User: Which surface of the target does this minibinder cover? The target is a DUF2267 domain-containing protein from Actinomycetes.

Target sequence: MQEHEFVSAVQQSARIPDHEHAVQAIRATLMVLGQRLSTEAADLAAQLPGELADAVPTDGSVERFDLAEFYRRVAEAEGQGCTPEQARQHARAVTAALREAVGAEYLRVLDQLPADYGDLTHTENAQH

Starting binder: MKIIDAKESVKQDEDGNWVAIYLYLLEGEEEPNPLDIPGFKTKKEAEKMMKEFAKQMEAYYNR

In silico complex, binder last:
């Protein structure tokens, strides 16, 4: 899968017309995922084309936080007035795209997330 | 690379919501890329979002 195809999938699901804004949403989500899971997030991101893997922190530290804080951190990392609800929409679009792009590695990440992260990882009920 | 052709359309899904469809072909590729944006309550909303996508995609690729 080429980088523009992955970014396009996020643009579609999140309804982000601006390509660079979609890249910002992807990078923000990967960064926060790396804060929560470190190595598994880095391995997942490494399956993606282009420079997207660079968003994952390299310091190896792992932070524990709930899903509400996950979305708040994504909003803060994305910037440009992004709200936590917008960040939720963006992050769910990114995980849906990851599921399609890297399937098996995505499933391994699911095994590492707490049960309260279901809203992030189970996108069947997402409004489109 | 540049967008050398594009097709815009809309359709309804099984729930009656509108889906904006933007099919675009990049220079040097053999197959067009689909861009489907679901979940609009009206046809007009889907068409408006599709026009914004077309504008932003051209600004990015054809700069």
């Amino acid at each position: 899968m080429q980088e523009h195809e992955f970014v396009s999938a996020v643009q579609q699901s999140a309804r982000i017309p601006d390509h660079e804004h979609a890249v910002q949403a992807i990078r923000a989500t990967l960064m926060v995922l790396g804060q929560r899971l470190s190595t598994e997030a880095a391995d997942l991101a490494a399956q993606l084309p282009g420079e997207l893997a660079d968003a994952v922190p390299t310091d190896g530290s792992v932070e524990r936080f709930d899903l509400a804080e996950f979305y708040r951190r994504v909003a803060e990392a994305e910037g440009q007035g992004c709200t936590p609800e917008q960040a939720r929409q963006h992050a769910r679009a990114v995980t849906a795209a990851l599921r399609e792009a890297v399937g098996a590695e995505y499933l391994r990440v699911l095994d590492q997330l707490p049960a309260d992260y279901g809203d992030l990882t189970h996108t069947e009920n997402a409004q489109h | 690379m540049k967008i050398i052709d594009a097709k815009e359309s809309v359709k309804q899904d099984e729930d009656g919501n509108w889906v904006a469809i933007y099919l675009y072909l990049l220079e040097g590729e053999e197959e067009p890329n689909p861009l489907d944006i679901p979940g609009f309550k009206t046809k007009k909303e889907a068409e408006k979002m599709m026009k914004e996508f077309a504008k932003q995609m051209e600004a990015y690729y054809n700069r």

Model: The site lies near the target's N-terminus: one helical stretch carrying H4, E5, S8, Q11 and Q12, a loop from R15 to D18, and another helical stretch carrying H19, E20 and V23. All structures and changes in binding here come from computation, not measurement.

User: What does Y24→W/N33→T do to the starting binder?

Model: Y24 and N33 sit on binder strands 2 and 3, with no assignable contacts because the starting design has no reliable placement on the target. The pair is predicted to weaken binding. Placement stays uncertain, so contacts offer no explanation.

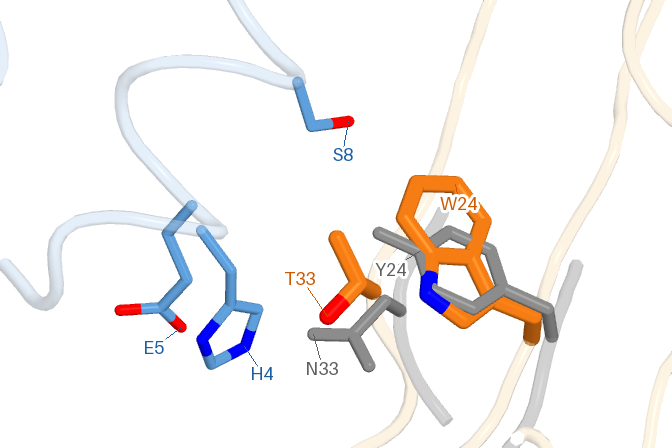
Y24→W/N33→T near target H4, E5 and S8, with old side chains gray, new ones orange and target residues blue. Only one of the repeated predictions is pictured each time, with dashes for its possible hydrogen bonds; the discussion ignores those that don't recur across predictions.

User: And L35→H/G39→K?

Model: Both positions are on strand 3, again without known partners. This variant comes out behind in the prediction and also fails to settle, so the starting design remains the current lead.

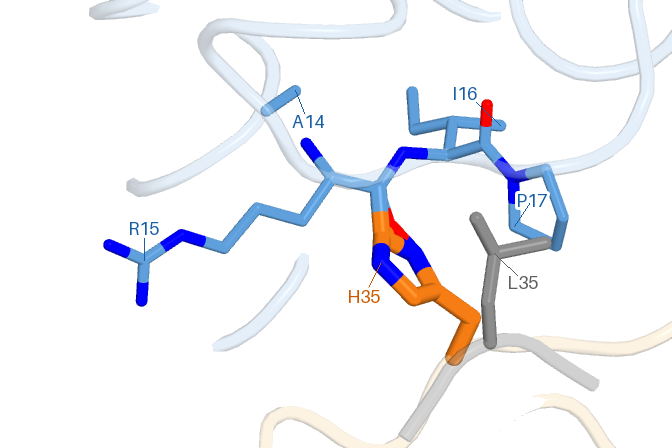
L35→H near target R15, I16 and P17, with the old binder laid onto the new pose.

User: What about L26→F/D36→E/F53→L/Q56→S?

Model: L26 is on strand 2, D36 on strand 3, and F53 and Q56 on the binder's helix, none with defined contacts. The set is predicted to strengthen binding and becomes the current lead.

The binder now has a definite placement. F26 rests against target H4, E36 makes a backbone hydrogen bond to Q12, and L53 covers P17. S56 lies against D18 and hydrogen-bonds to the backbone of H19. These contacts plausibly anchor both ends of the site, though this round cannot credit any single substitution.

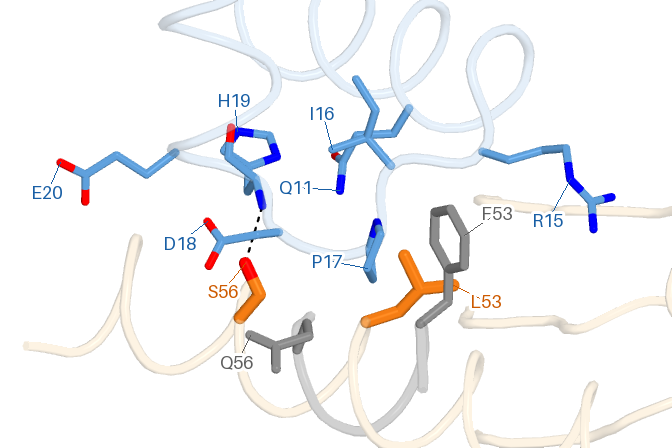
F53→L/Q56→S beside target Q11 and R15 through E20.

User: How does A6→G/K11→R fare?

Model: Neither strand 1 residue touches the target consistently. The predicted effect is positive, and both substitutions are kept. The new residues make no lasting contact either, leaving the gain unexplained.

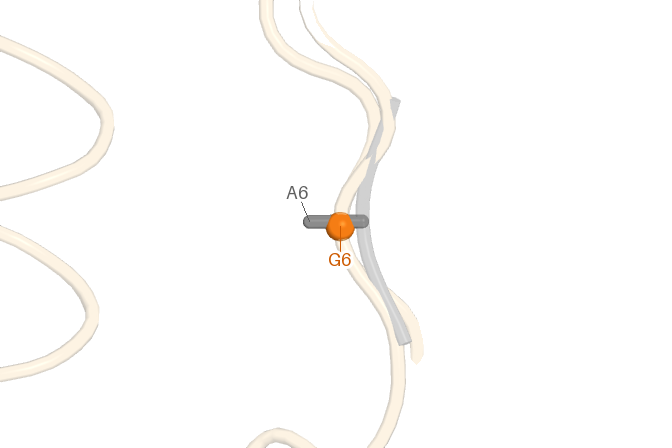
A6→G, with no target residue close enough to draw.

User: What happens with M57→H?

Model: M57, on the binder's helix, lies against target H19. The variant is predicted to bind far more weakly and is dropped. Histidine still meets H19, but binder Y60 loses contact with E20. A flexible, nonpolar chain may fit here better than a polar ring.

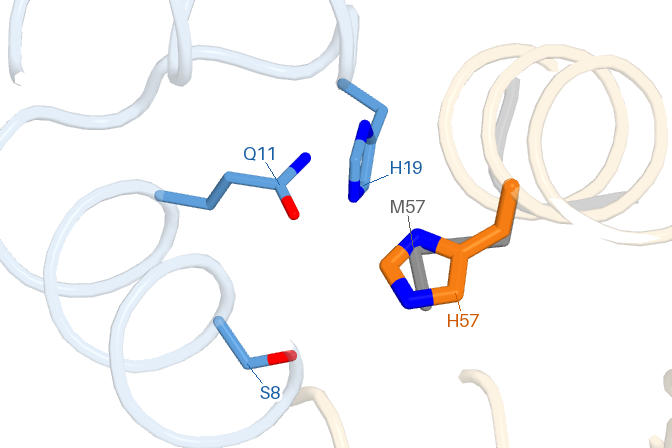
M57→H beside target S8, Q11 and H19.

User: And reverting position 26 alone, with F26→L?

Model: F26 contacts target H4. The reversion is predicted to be strongly deleterious, and the binder loses its defined placement. Phenylalanine stays; its flat ring probably matches the histidine ring better than a branched chain does.

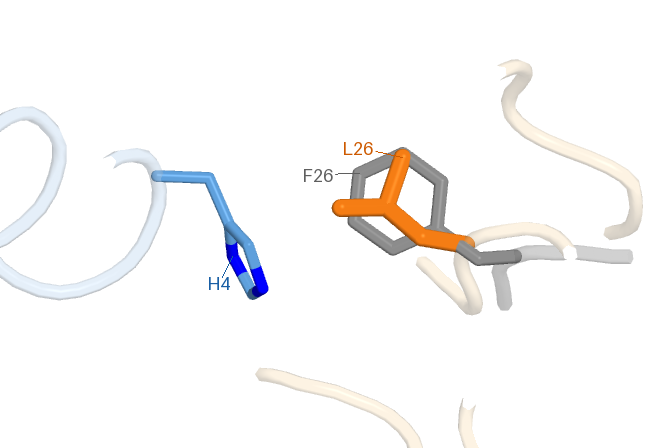
F26→L beside target H4.

User: What does S56→W do?

Model: S56 nestles against target D18, hydrogen-bonding to it and to the H19 backbone. Tryptophan is predicted to weaken binding greatly and is rejected. No reliable placement remains, suggesting that its bulk cannot fit this close, polar contact.

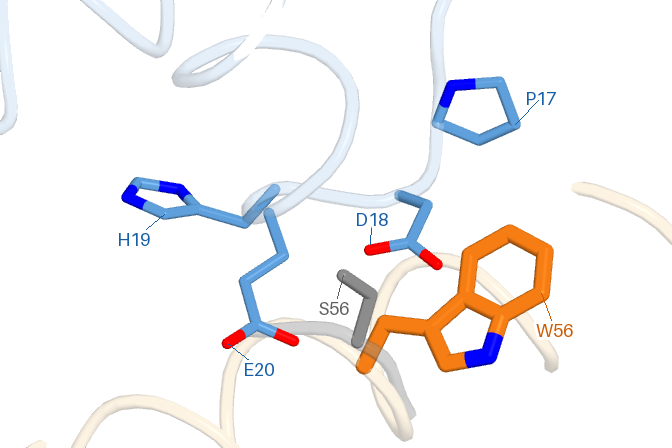
S56→W beside target P17, D18, H19 and E20.

User: How about E52→Y?

Model: E52, on the helix, touches target P17. Tyrosine comes out behind in the prediction, so glutamate stays. Y52 covers P17 and D18 and hydrogen-bonds to D18, while binder M1 reaches H4 and E29 hydrogen-bonds to Q2. However, S56 no longer sits snugly against D18, which may outweigh those additions.

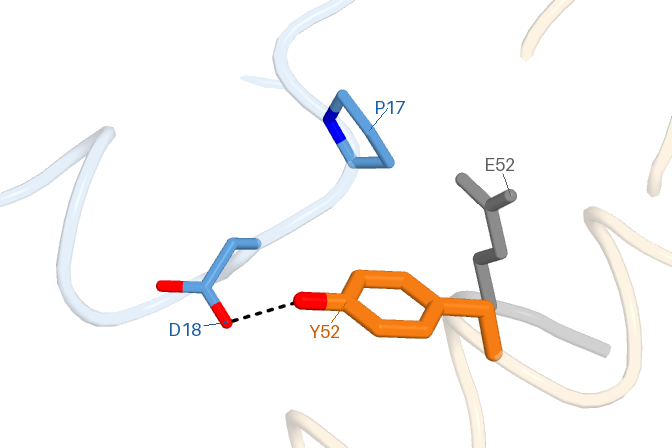
E52→Y beside target P17 and D18.

User: What comes of Y24→I/I37→Y/P38→Q/Y61→I?

Model: Y24 lies against target H4 and hydrogen-bonds to H4 and S8. On strand 3, I37 touches Q12 and R15, and P38 makes a backbone hydrogen bond to R15. Y61, on the helix, contacts H4 and hydrogen-bonds to H19.

The predicted effect is strongly negative, with no dependable placement, and the set is discarded. Losing both tyrosines' hydrogen bonds is a plausible cause, but the strand 3 changes could also contribute.

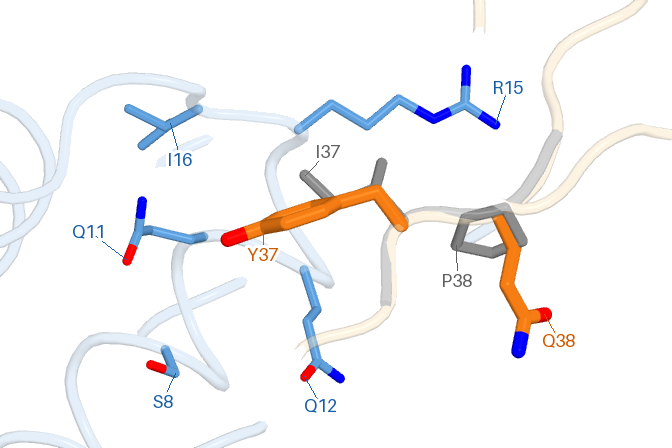
I37→Y/P38→Q laid onto the earlier pose, near target Q12, R15 and I16.

User: And S56→Y?

Model: This again replaces the serine bonded to target D18 and H19. It is predicted to weaken binding, so serine stays. Tyrosine lies against P17 and D18 without either hydrogen bond, and binder Y61 loses H4. Both aromatic replacements point toward a small polar residue here.

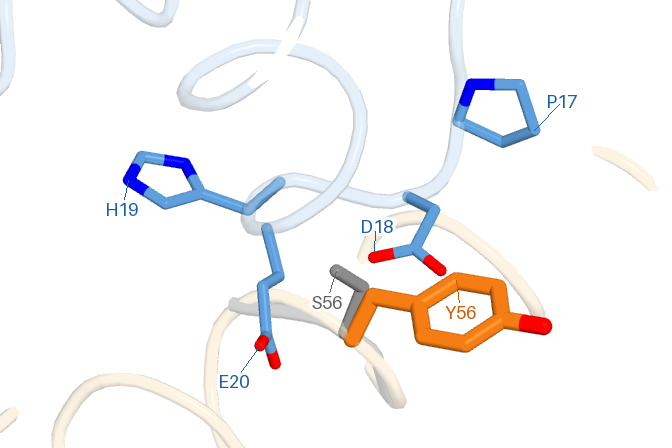
S56→Y beside target P17, D18, H19 and E20.

User: What about L35→H/Y61→L?

Model: L35 covers target S8, Q11 and Q12, while Y61 bridges H4 and H19. The pair comes out far behind in the prediction and is dropped. The binder no longer docks convincingly, perhaps because one substitution makes a nonpolar contact polar and the other removes a bridging ring.

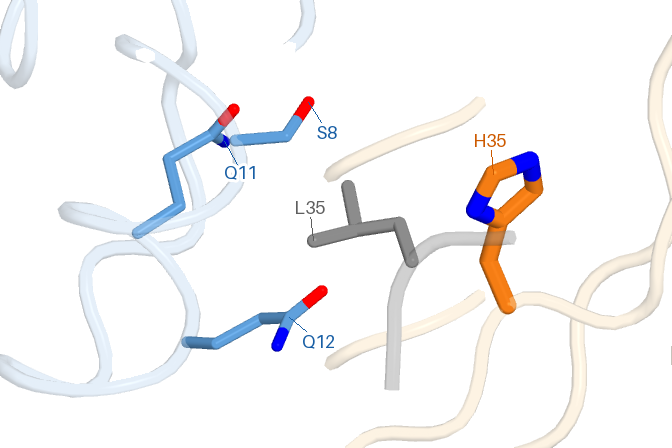
L35→H laid onto the earlier pose, near target S8, Q11 and Q12.

User: How does E29→Q/L53→F compare?

Model: E29, in a binder loop, grazes target Q2, and L53 rests on P17. The pair is predicted to be deleterious, leaving the current lead unchanged. Q29 brushes Q2 and H4, F53 keeps P17, and S56 gains a hydrogen bond to the P17 backbone, but L35 loses Q11. The larger ring may shift the neighboring packing, though it is not tested alone.

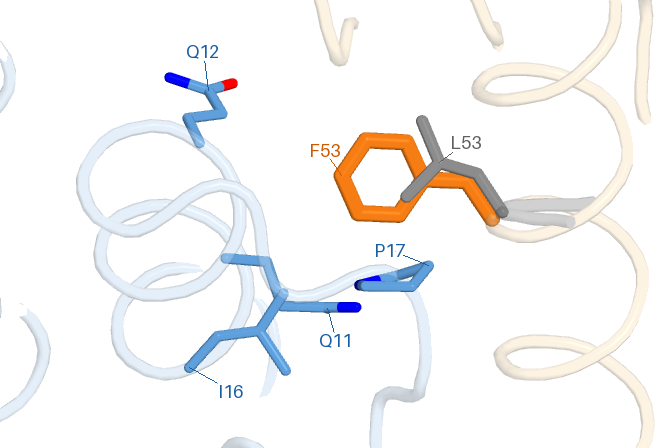
L53→F beside target Q11, Q12, I16 and P17.

User: What does N33→S do?

Model: N33 lies against target H4. The variant is predicted to bind more tightly and becomes the current lead. Serine only skims H4 and E5, while binder E29 gains a hydrogen bond to H4, despite approaching the similarly charged E5. The smaller residue may make room for that bond.

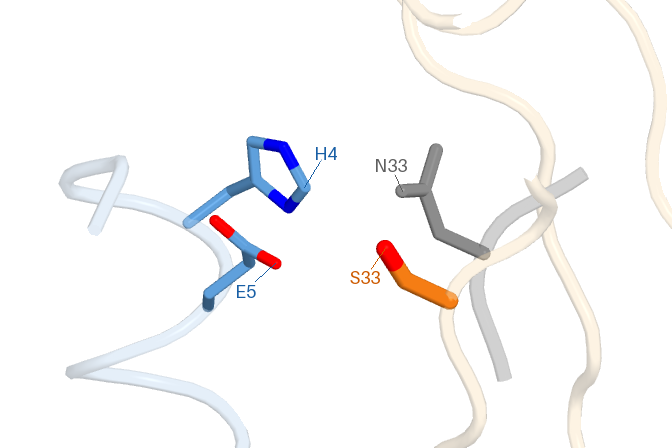
N33→S beside target H4 and E5.

User: And I37→M?

Model: In the current lead, I37 touches target R15. Methionine is predicted to be beneficial and is carried forward. It contacts both R15 and I16, probably because its longer, unbranched chain reaches farther along the loop.

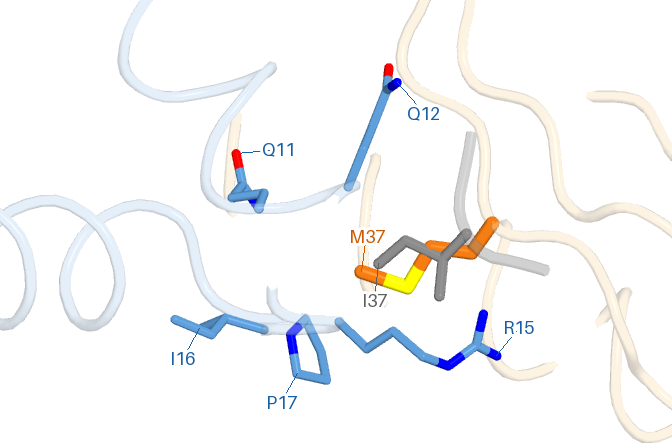
I37→M beside target Q12, R15, I16 and P17.

User: What happens with Y60→A/Y61→E?

Model: On the helix, Y60 covers target H19, E20 and V23, and Y61 spans H4 and H19. The pair is predicted to weaken binding sharply and is rejected. Placement becomes uncertain, plausibly because two broad rings disappear and a negative charge arrives near an acidic surface.

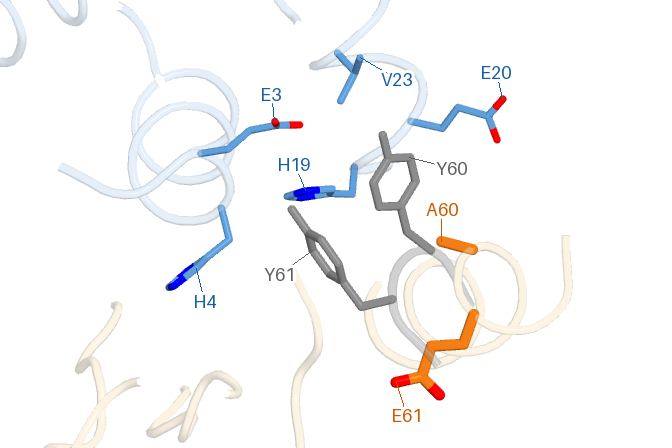
Y60→A/Y61→E laid onto the earlier pose, near target H4, H19, E20 and V23.

User: How about I3→L/F26→L/S33→D/M37→I?

Model: Loop residue I3 has no stable contact, F26 meets target H4, S33 skims H4 and E5, and M37 touches R15 and I16. This round comes out far behind in the prediction and is not kept.

L3 still lacks a partner. L26 and D33 touch H4, but D33 puts negative charge near E5, and I37 misses I16. Target H4 also loses its hydrogen bond with E29 and its contact with Y61. F26→L was costly alone and I37→M helpful, so both reversions probably contribute.

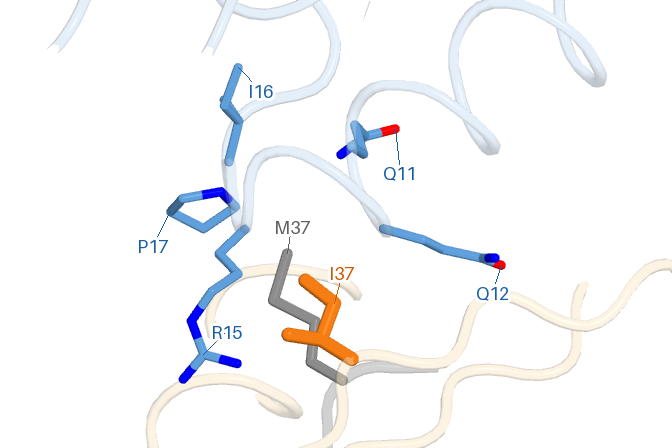
M37→I beside target Q12, R15, I16 and P17.

User: What does F26→W/L35→P/M37→F/E52→A give?

Model: F26 contacts target H4; L35 covers S8, Q11 and Q12; M37 meets R15 and I16; and E52 touches P17. The variant is predicted to bind much more weakly and is discarded. It has no clear placement. Proline may distort strand 3, but the effects cannot be separated.

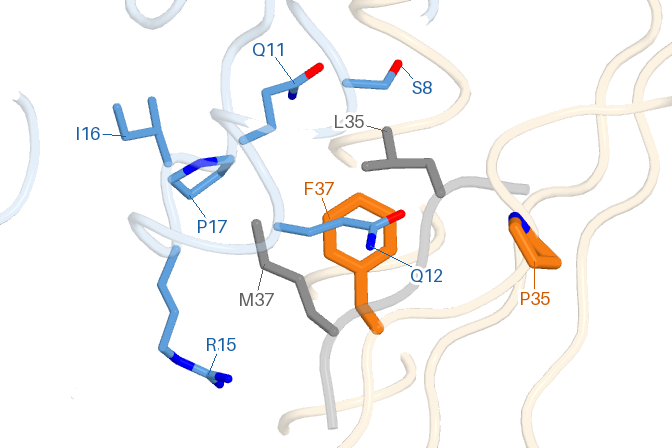
M37→F/L35→P laid onto the earlier pose, near target S8, Q11, Q12, R15 and I16.

User: And F26→Q/M57→Q?

Model: These residues lie against target H4 and H19, respectively. The predicted effect is strongly negative, so neither substitution is kept. Docking becomes unreliable, consistent with both histidines preferring nonpolar partners at these positions.

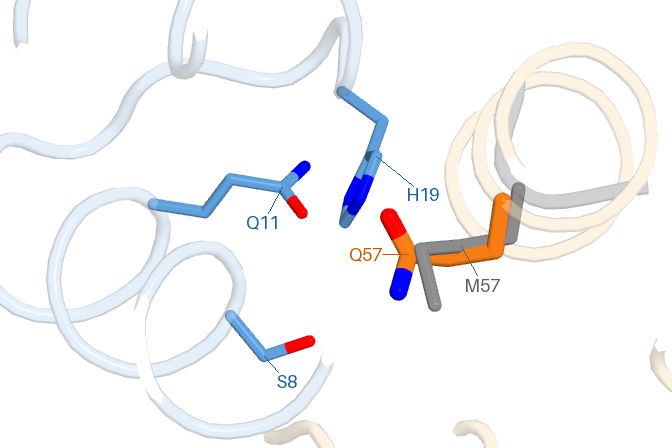
M57→Q laid onto the earlier pose, near target S8, Q11 and H19.

User: Which design is best overall, and what does this target want?

Model: The best carries A6→G/K11→R/L26→F/N33→S/D36→E/I37→M/F53→L/Q56→S. It is predicted to bind far more tightly than the start, with a confidently modelled interface.

Final binder: MKIIDGKESVRQDEDGNWVAIYLYLFEGEEEPSPLEMPGFKTKKEAEKMMKELAKSMEAYYNR

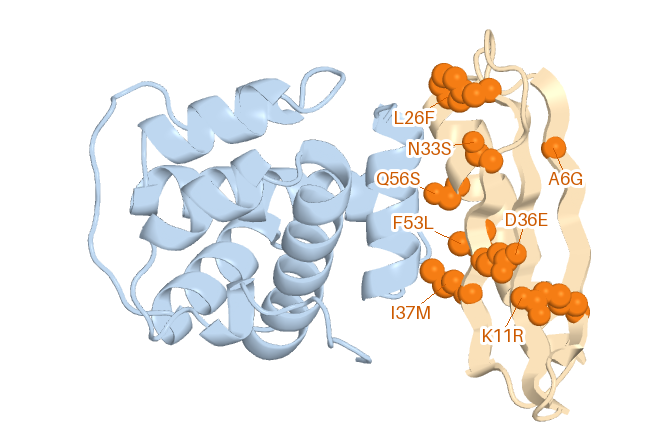
The final complex, with the target pale blue, the binder pale orange and side chains that differ from the start as orange spheres.

The predictions favor aromatic and nonpolar side chains around the target's two histidines: binder Y24, F26 and Y61 at H4, and M57, Y60 and Y61 at H19. F26 and M57 have support from single substitutions, whereas the tyrosines change only in combinations.

They also favor leucine at 35 against the first helical stretch, flexible methionine at 37 beside R15 and I16, and backbone hydrogen bonds from 36 and 38. Binder M49, E52 and L53 surround target P17, while a small, hydrogen-bonding serine at 56 fits D18 and H19. Serine also suits position 33.

The predictions disfavor bulky rings at 56, tyrosine at 52, leucine at 26 and histidine at 57. Less certainly, they argue against removing the interface tyrosines, putting proline or histidine at 35, or placing an acidic residue at 33 beside target E5.